Ranking minibinder variants against microsomal glutathione S-transferase 3

Target, microsomal glutathione S-transferase 3 from Leotiomycetes: MPRSSLLTLVGLRATTAQVPSLASTFLIGNFIYAYAILSTRFIKRRYKLDHNDSPREDVAKYGEAMVKEGKLSAKQLAMVKRWESAHANAVEGYTFFVASVMQTDLASLYQLLGLHAGVPTQTLNGLMAIYSLARIGFGISYIAIENEGKSWLRTLFWWTGNISCITTMVIAGKRL

Starting binder, 64 residues: DKEKEELKKLMVEFAKGIYDSIKDMGDPLITELITFSLAIRAYLVGEGDLEFVKKYEKELEKLR

A model of the two together, with the target as the first chain:
């Protein structure tokens, strides 16, 4: 395939040529993002919150002691807590994303068994890209936004990502 | 100072594992997405220290 622009691959530029699937790219990329990149390991190391060996210990418990001792600011602790929440949410969202992509794969299998084709490749690539960008925006907004008045932006990113997955599943379901 | 350098070494070591895991895909898009995401994390971990991010990105270029 000649060098395709990103716009063509995700359906923002029309083409008559067959567009390759980016499912493995986005499945692997979102896994690494959610499980590895958004991990709190390094921010906890940066703030010296990783001195315990138990994953069940509460950042709030040890972090509050460090704030009381003046070794960590309350603002820094609040950001770590938001980061923990963002990480947990990214892992939860990844499961939903995988399910939406797997439903498309099942539709392709049914095509081999005489059923109609699944979601068109450009459409699926575009919906996966929308999901990925929304989750990046969600993670950044969750970690960076302290202001309750701006929490709607985080909610917008969250719903954009979920609607992308729901849209994928609706389209795949119609193609039975 | 020394803490940031030690942290950078750990982050590079972790990133090496990621790049090694995806290199056989031959996929420049996933490579760019991962590199961008790692740079954003370095920015957040470094509390906006752009020199820390630049030093980290130089190490990432060696791994790609």
């Amino acid at each position: 395939m000649p060098r395709s622009s990103l716009l063509t691959l995700v359906g923002l530029r029309a083409t008559t040529a067959q567009v390759p699937s980016l499912a493995s790219t986005f499945l692997i990329g979102n896994f690494i993002y959610a499980y590895a990149i958004l991990s709190t390991r390094f921010i906890k190391r940066r703030y010296k919150l990783d001195h315990n060996d138990s994953p069940r210990e509460d950042v709030a418990k040890y972090g509050e002691a460090m704030v009381k001792e003046g070794k960590l600011s309350a603002k820094q602790l609040a950001m770590v807590k938001r980061w923990e929440s963002a990480h947990a949410n990214a892992v939860e969202g990844y499961t939903f994303f995988v399910a939406s992509v797997m439903q498309t794969d099942l539709a392709s299998l049914y095509q081999l068994l005489g059923l109609h084709a699944g979601v068109p490749t450009q459409t699926l690539n575009g919906l996966m890209a929308i999901y990925s960008l929304a989750r990046i925006g969600f993670g950044i907004s969750y970690i960076a936004i302290e202001n309750e008045g701006k929490s709607w932006l985080r909610t917008l990113f969250w719903w954009t990502g979920n609607i992308s997955c729901i849209t994928t599943m609706v389209i795949a379901g119609k193609r039975l | 100072d020394k803490e940031k350098e030690e942290l950078k070494k750990l982050m590079v070591e972790f990133a090496k594992g990621i790049y090694d895991s995806i290199k056989d895909m031959g996929d420049p898009l996933i490579t760019e997405l991962i590199t961008f995401s790692l740079a954003i994390r370095a920015y957040l971990v470094g509390e906006g220290d752009l020199e820390f991010v630049k030093k980290y990105e130089k190490e990432l270029e060696k791994l790609r």

The target site is mostly helical and hydrophobic, with Phe26, Ile28, Ile32, Ile37, Phe42, Trp83 and Ile140 facing the binder's first two helices. Target Thr25 lies at one end, and the basic Arg45, Arg46 and Lys48 at the other. All structures here are models, and every statement about binding is a prediction drawn from them, not a measurement. Each candidate is built on the current lead, initially the starting binder, and compared with it.

1. L33M is predicted to bind better. In the binder's second helix, Leu33 rests on target Phe26, whereas Met33 lies against target Gly29 and Asn30. Its longer, flexible side chain may fit the shallow space that glycine leaves on a helix. This candidate becomes the current lead.

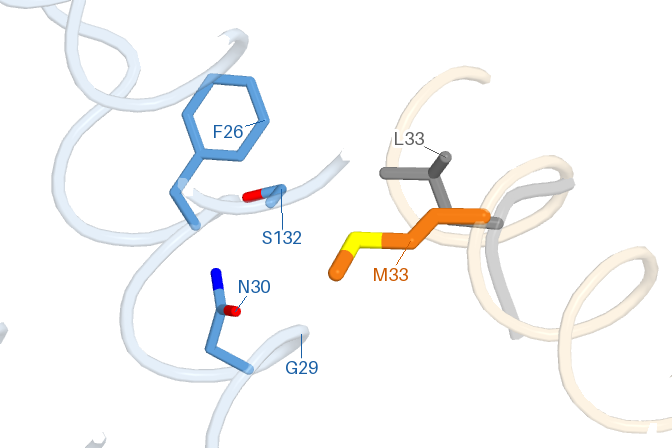
L33M, with the old side chain in gray, the new in orange, and target Phe26, Gly29, Asn30 and Ser132 in blue. The close-ups each come from a single predicted structure, whose polar contacts are dashed; only those that persist from model to model count as bonds in the text.

2. With G46M, predicted affinity falls sharply. Binder Gly46, at the end of the second helix, has no steady contact with the target, and the methionine variant cannot be placed reliably. A bulky side chain may crowd this helix end, but without a trustworthy pose that remains a guess. Glycine stays.

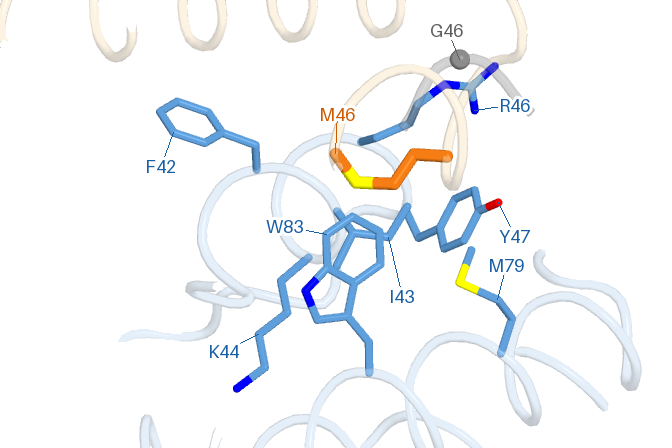
G46M overlaid on the earlier design's pose, near target Phe42, Ile43, Arg46, Tyr47 and Trp83.

3. I30L is expected to be a much stronger binder. Ile30, early in the binder's second helix, touches target Ile28 and Gly29, while Leu30 keeps only Ile28. Elsewhere, binder Leu10 gains contact with target Arg45, and binder Arg41 loses a hydrogen bond to the backbone of target Ile37. These shifts hardly explain so large a gain, though leucine's greater preference for helices may contribute. The change is carried forward.

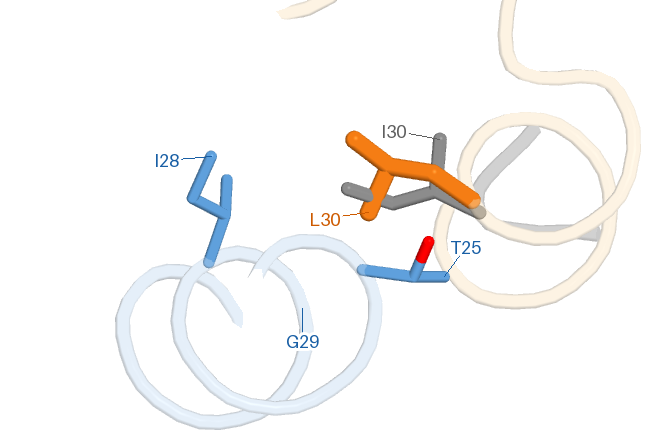
I30L beside target Thr25, Ile28 and Gly29.

4. S37L leaves predicted binding essentially unchanged. Midway along the second helix, binder Ser37 touches target Ile37, and leucine extends that reach to target Tyr33 and Ile136. However, binder Met33 loses target Phe26, and binder Phe36 loses target Ile136, so the gains and losses may cancel. The current lead keeps serine.

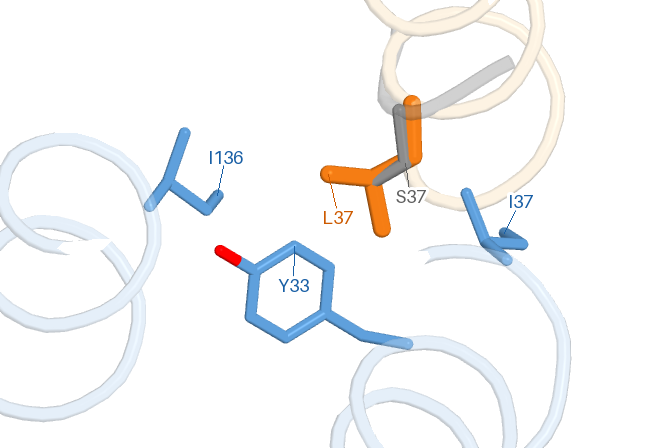
S37L with target Tyr33, Ile37 and Ile136.

5. Computed binding goes down with D27H. Asp27, in the loop between the binder's first two helices, packs against target Thr25 and hydrogen-bonds to it. Histidine instead meets target Leu9 and Leu22, while binder Leu29 picks up target Phe26. The added packing apparently does not repay the lost hydrogen bond, and the change is dropped.

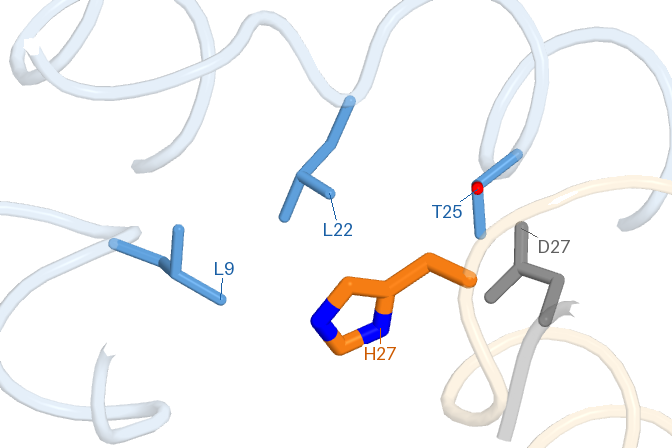
D27H among target Leu9, Leu22 and Thr25.

6. D27T is predicted to bind far worse. The variant has no dependable bound pose, so its contacts cannot be read. Threonine can form hydrogen bonds, but its shorter, neutral side chain may be unable to reproduce the link from binder Asp27 to target Thr25.

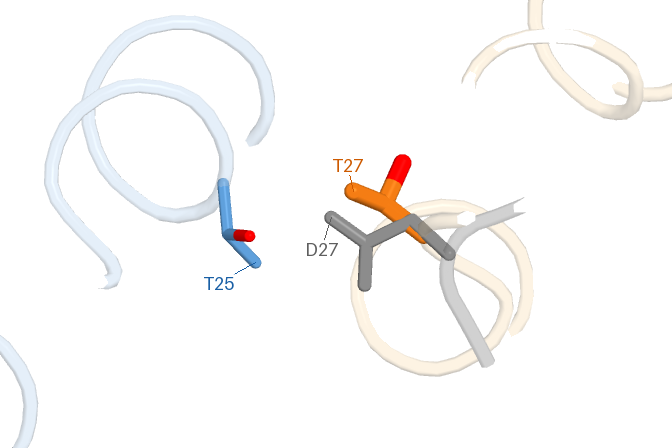
D27T superimposed on the earlier design's pose, with target Thr25.

7. A39I makes no appreciable difference to predicted affinity. Neither alanine nor isoleucine at this second-helix position touches the target consistently, so the extra hydrophobic bulk probably has nothing to act on. The binder retains Ala39.

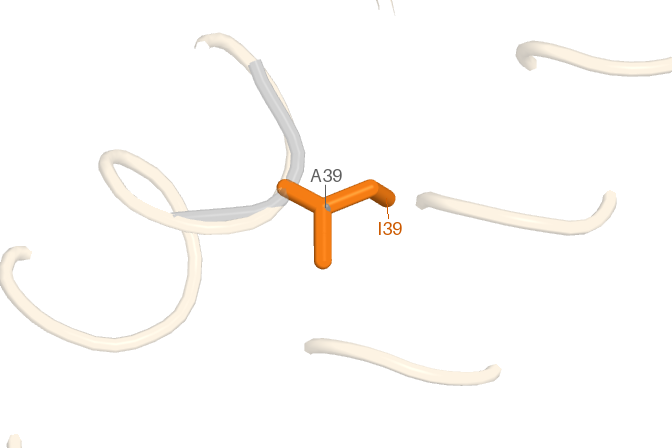
A39I, with no target residue near enough to be drawn.

8. For D27I, predicted binding is greatly reduced. Isoleucine still lies against target Thr25, but its side chain cannot make the hydrogen bond. Together with the histidine and threonine results, this suggests that the binder loop depends on aspartate's particular polar geometry, for which simple contact is no substitute. Asp27 stays in the binder.

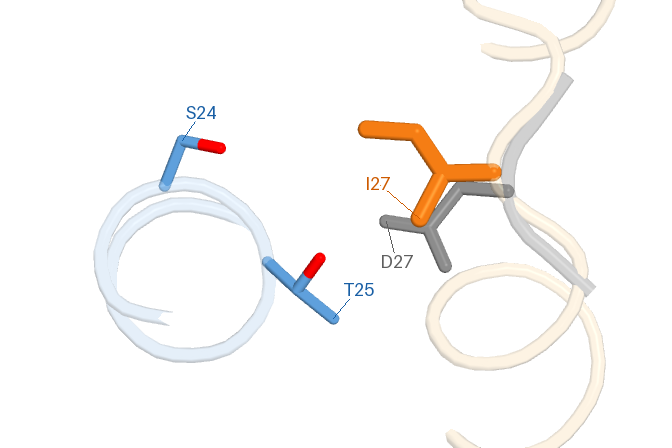
D27I next to target Ser24 and Thr25.

9. I40W is predicted to bind about as well as the current lead. Binder Ile40, in the second helix, sits on target Ile140. Tryptophan keeps that contact and adds target Leu38 and Gly139. There seems to be room for a large ring but no reward for the wider footprint, and isoleucine remains.

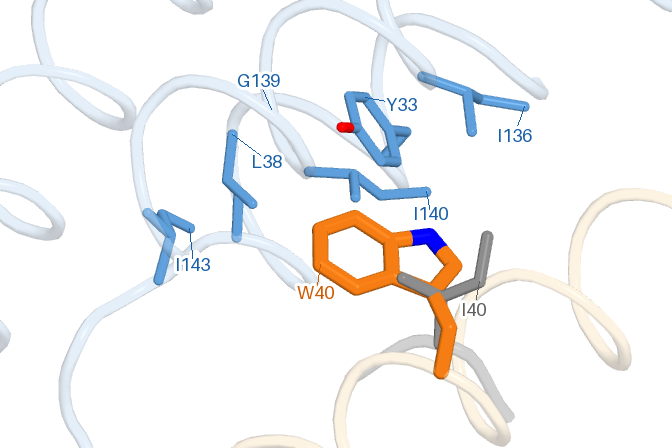
I40W with target Leu38, Ile136, Gly139, Ile140 and Ile143.

10. Computed binding drops steeply with E47R. Binder Glu47, in the loop after the second helix, forms a salt bridge with target Arg46 and hydrogen bonds with target Tyr47 and Gln76. Arginine trades these for packing on target Ala144 and a hydrogen bond to its backbone, and comes close to target Arg82. Binder Leu10 and Ile34 also lose target Arg45 and Ile37, respectively. Repulsion between positive charges plausibly contributes, and the change is not kept.

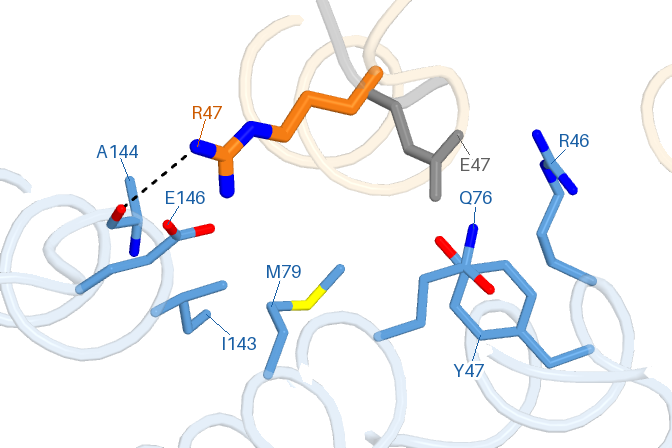
E47R near target Arg46, Tyr47, Gln76 and Ala144.

11. Predicted affinity holds roughly steady with L29V. At the start of the binder's second helix, both leucine and valine touch target Leu6 and Thr25, and binder Met33 gains contact with target Asn30. A smaller hydrophobic residue appears sufficient but offers no advantage, so leucine stays.

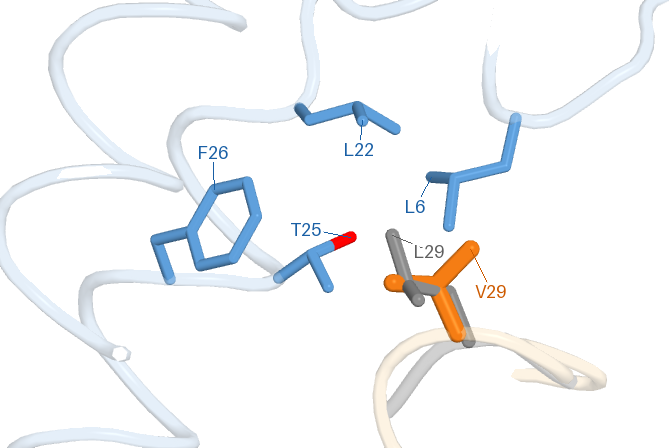
L29V beside target Leu6, Leu22, Thr25 and Phe26.

12. F14E/E47V is expected to be a stronger binder. In the first helix, binder Phe14 touches target Ala36 and Phe42, while Glu14 keeps only Phe42. Binder Val47 gives up glutamate's salt bridge and hydrogen bonds and merely grazes target Arg46, Tyr47 and Met79. Meanwhile, binder Met33 gains target Asn30, binder Arg41 recovers its hydrogen bond to the backbone of target Ile37, and binder Ile34 loses contact with that residue. The contacts do not readily explain the gain, and neither change can be credited alone. Both enter the current lead.

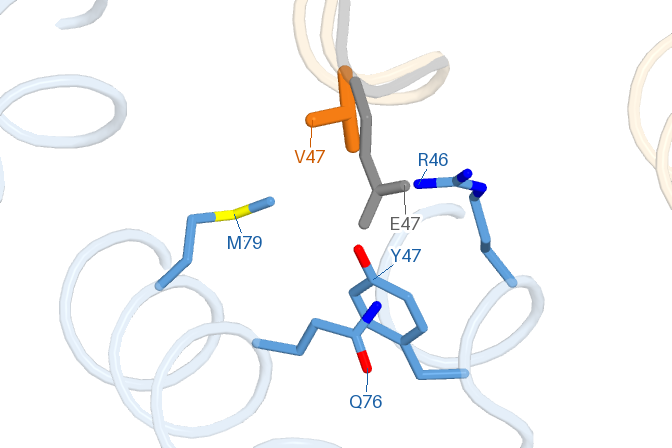
E47V with target Arg46, Tyr47, Gln76 and Met79.

13. With E14P/V47K, predicted affinity falls a long way. Neither new residue holds a contact with the target. Binder Glu3 loses its salt bridge to target Lys48 and binder Leu7 leaves target Arg45, although binder Glu3 and Leu10 now touch target Arg46. Proline may distort the first helix, and lysine adds positive charge near a basic patch, but their effects cannot be separated. Neither is retained.

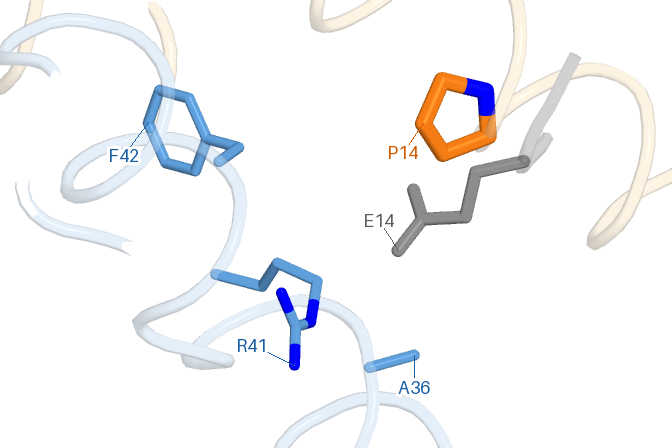
E14P near target Ala36, Arg41 and Phe42.

14. M11Q/F36S is expected to be a much weaker binder. In the first helix, binder Gln11 touches target Phe42 as methionine does. In the second, Ser36 loses the contact that binder Phe36 makes with target Ile136. Binder Met33 also loses target Asn30, and binder Val45 loses its backbone hydrogen bond to target Arg46. Both changes put polar groups opposite hydrophobic surface, so either could be responsible. The pair is set aside.

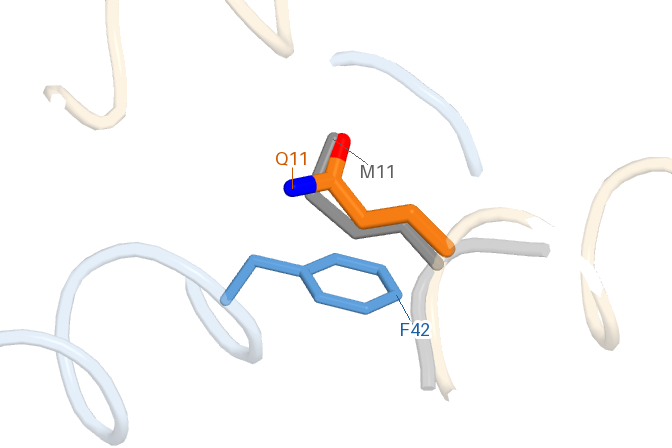
M11Q against target Phe42.

15. G46A reduces predicted binding. In the current lead, Gly46 only brushes target Arg46. Alanine forms a backbone hydrogen bond to that residue, while binder Met33 loses target Asn30. Since methionine also fares poorly here, the helix end may need glycine's small size or backbone freedom. Glycine is kept.

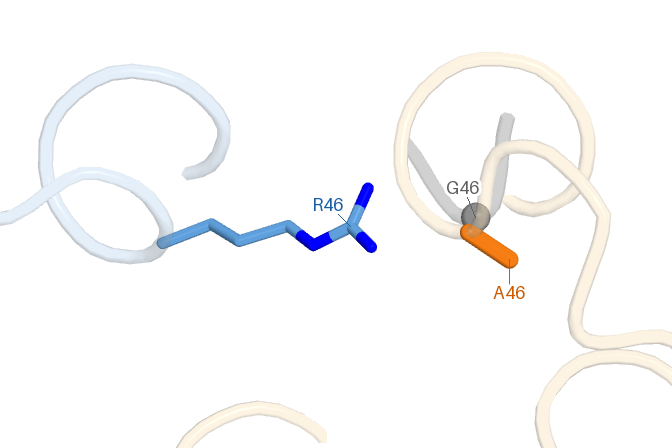
G46A beside target Arg46.

16. Computed binding goes down sharply for L29A/S37D. Binder Leu29 contacts target Leu6, Leu22 and Thr25, whereas alanine scarcely reaches Thr25. Binder Asp37 keeps target Ile37 and adds target Tyr33, placing a charge against largely nonpolar surface. Binder Val47 gains a backbone hydrogen bond to target Arg46, but binder Leu10 and Met33 lose target Arg45 and Asn30, respectively. Lost packing, the cost of burying a carboxylate, or both could explain the result. Neither change is adopted.

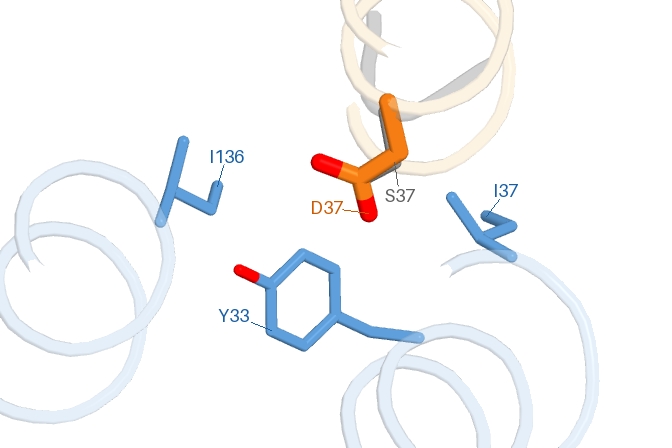
S37D with target Tyr33, Ile37 and Ile136.

The best design overall is candidate 12, which carries F14E/I30L/L33M/E47V. It is predicted to bind far better than the starting binder, and its interface is modelled with confidence.

Final sequence: DKEKEELKKLMVEEAKGIYDSIKDMGDPLLTEMITFSLAIRAYLVGVGDLEFVKKYEKELEKLR

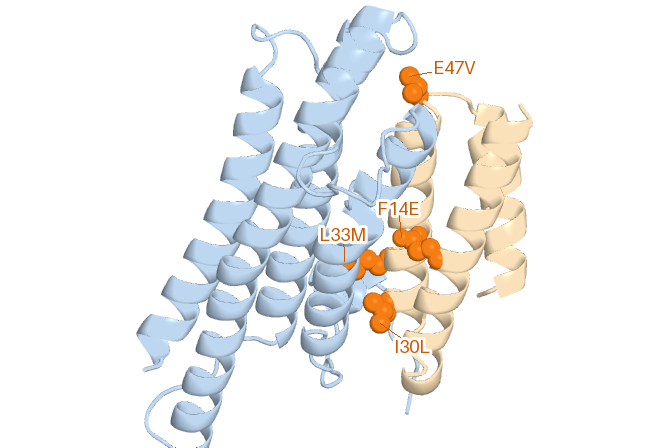
The final complex, with the target in pale blue, the binder in pale orange, and side chains that differ from the start as orange spheres.

For this target, the predictions favor a hydrophobic helical face with a few specific polar contacts. The clearest preferences are binder Leu30 against target Ile28, and binder Met33 across target Phe26, Gly29 and Asn30. The binder's loop is best served by Asp27, hydrogen-bonded to target Thr25, and its second helix by a terminal Gly46. Binder Glu14 and Val47 are favored as a pair. In the model, binder Leu7, Met11 and Arg41 also cover target Phe42, binder Leu44 and Val45 meet target Trp83, and binder Glu3 pairs with target Lys48, though none is tested alone.

The predictions argue against positive charge at binder position 47. Less certainly, because the changes come in pairs, they disfavor proline at binder position 14, polar residues at 11 and 36, and alanine at 29 with aspartate at 37. Larger hydrophobic residues at 37, 39 or 40 bring no predicted gain, even where they touch more of the target.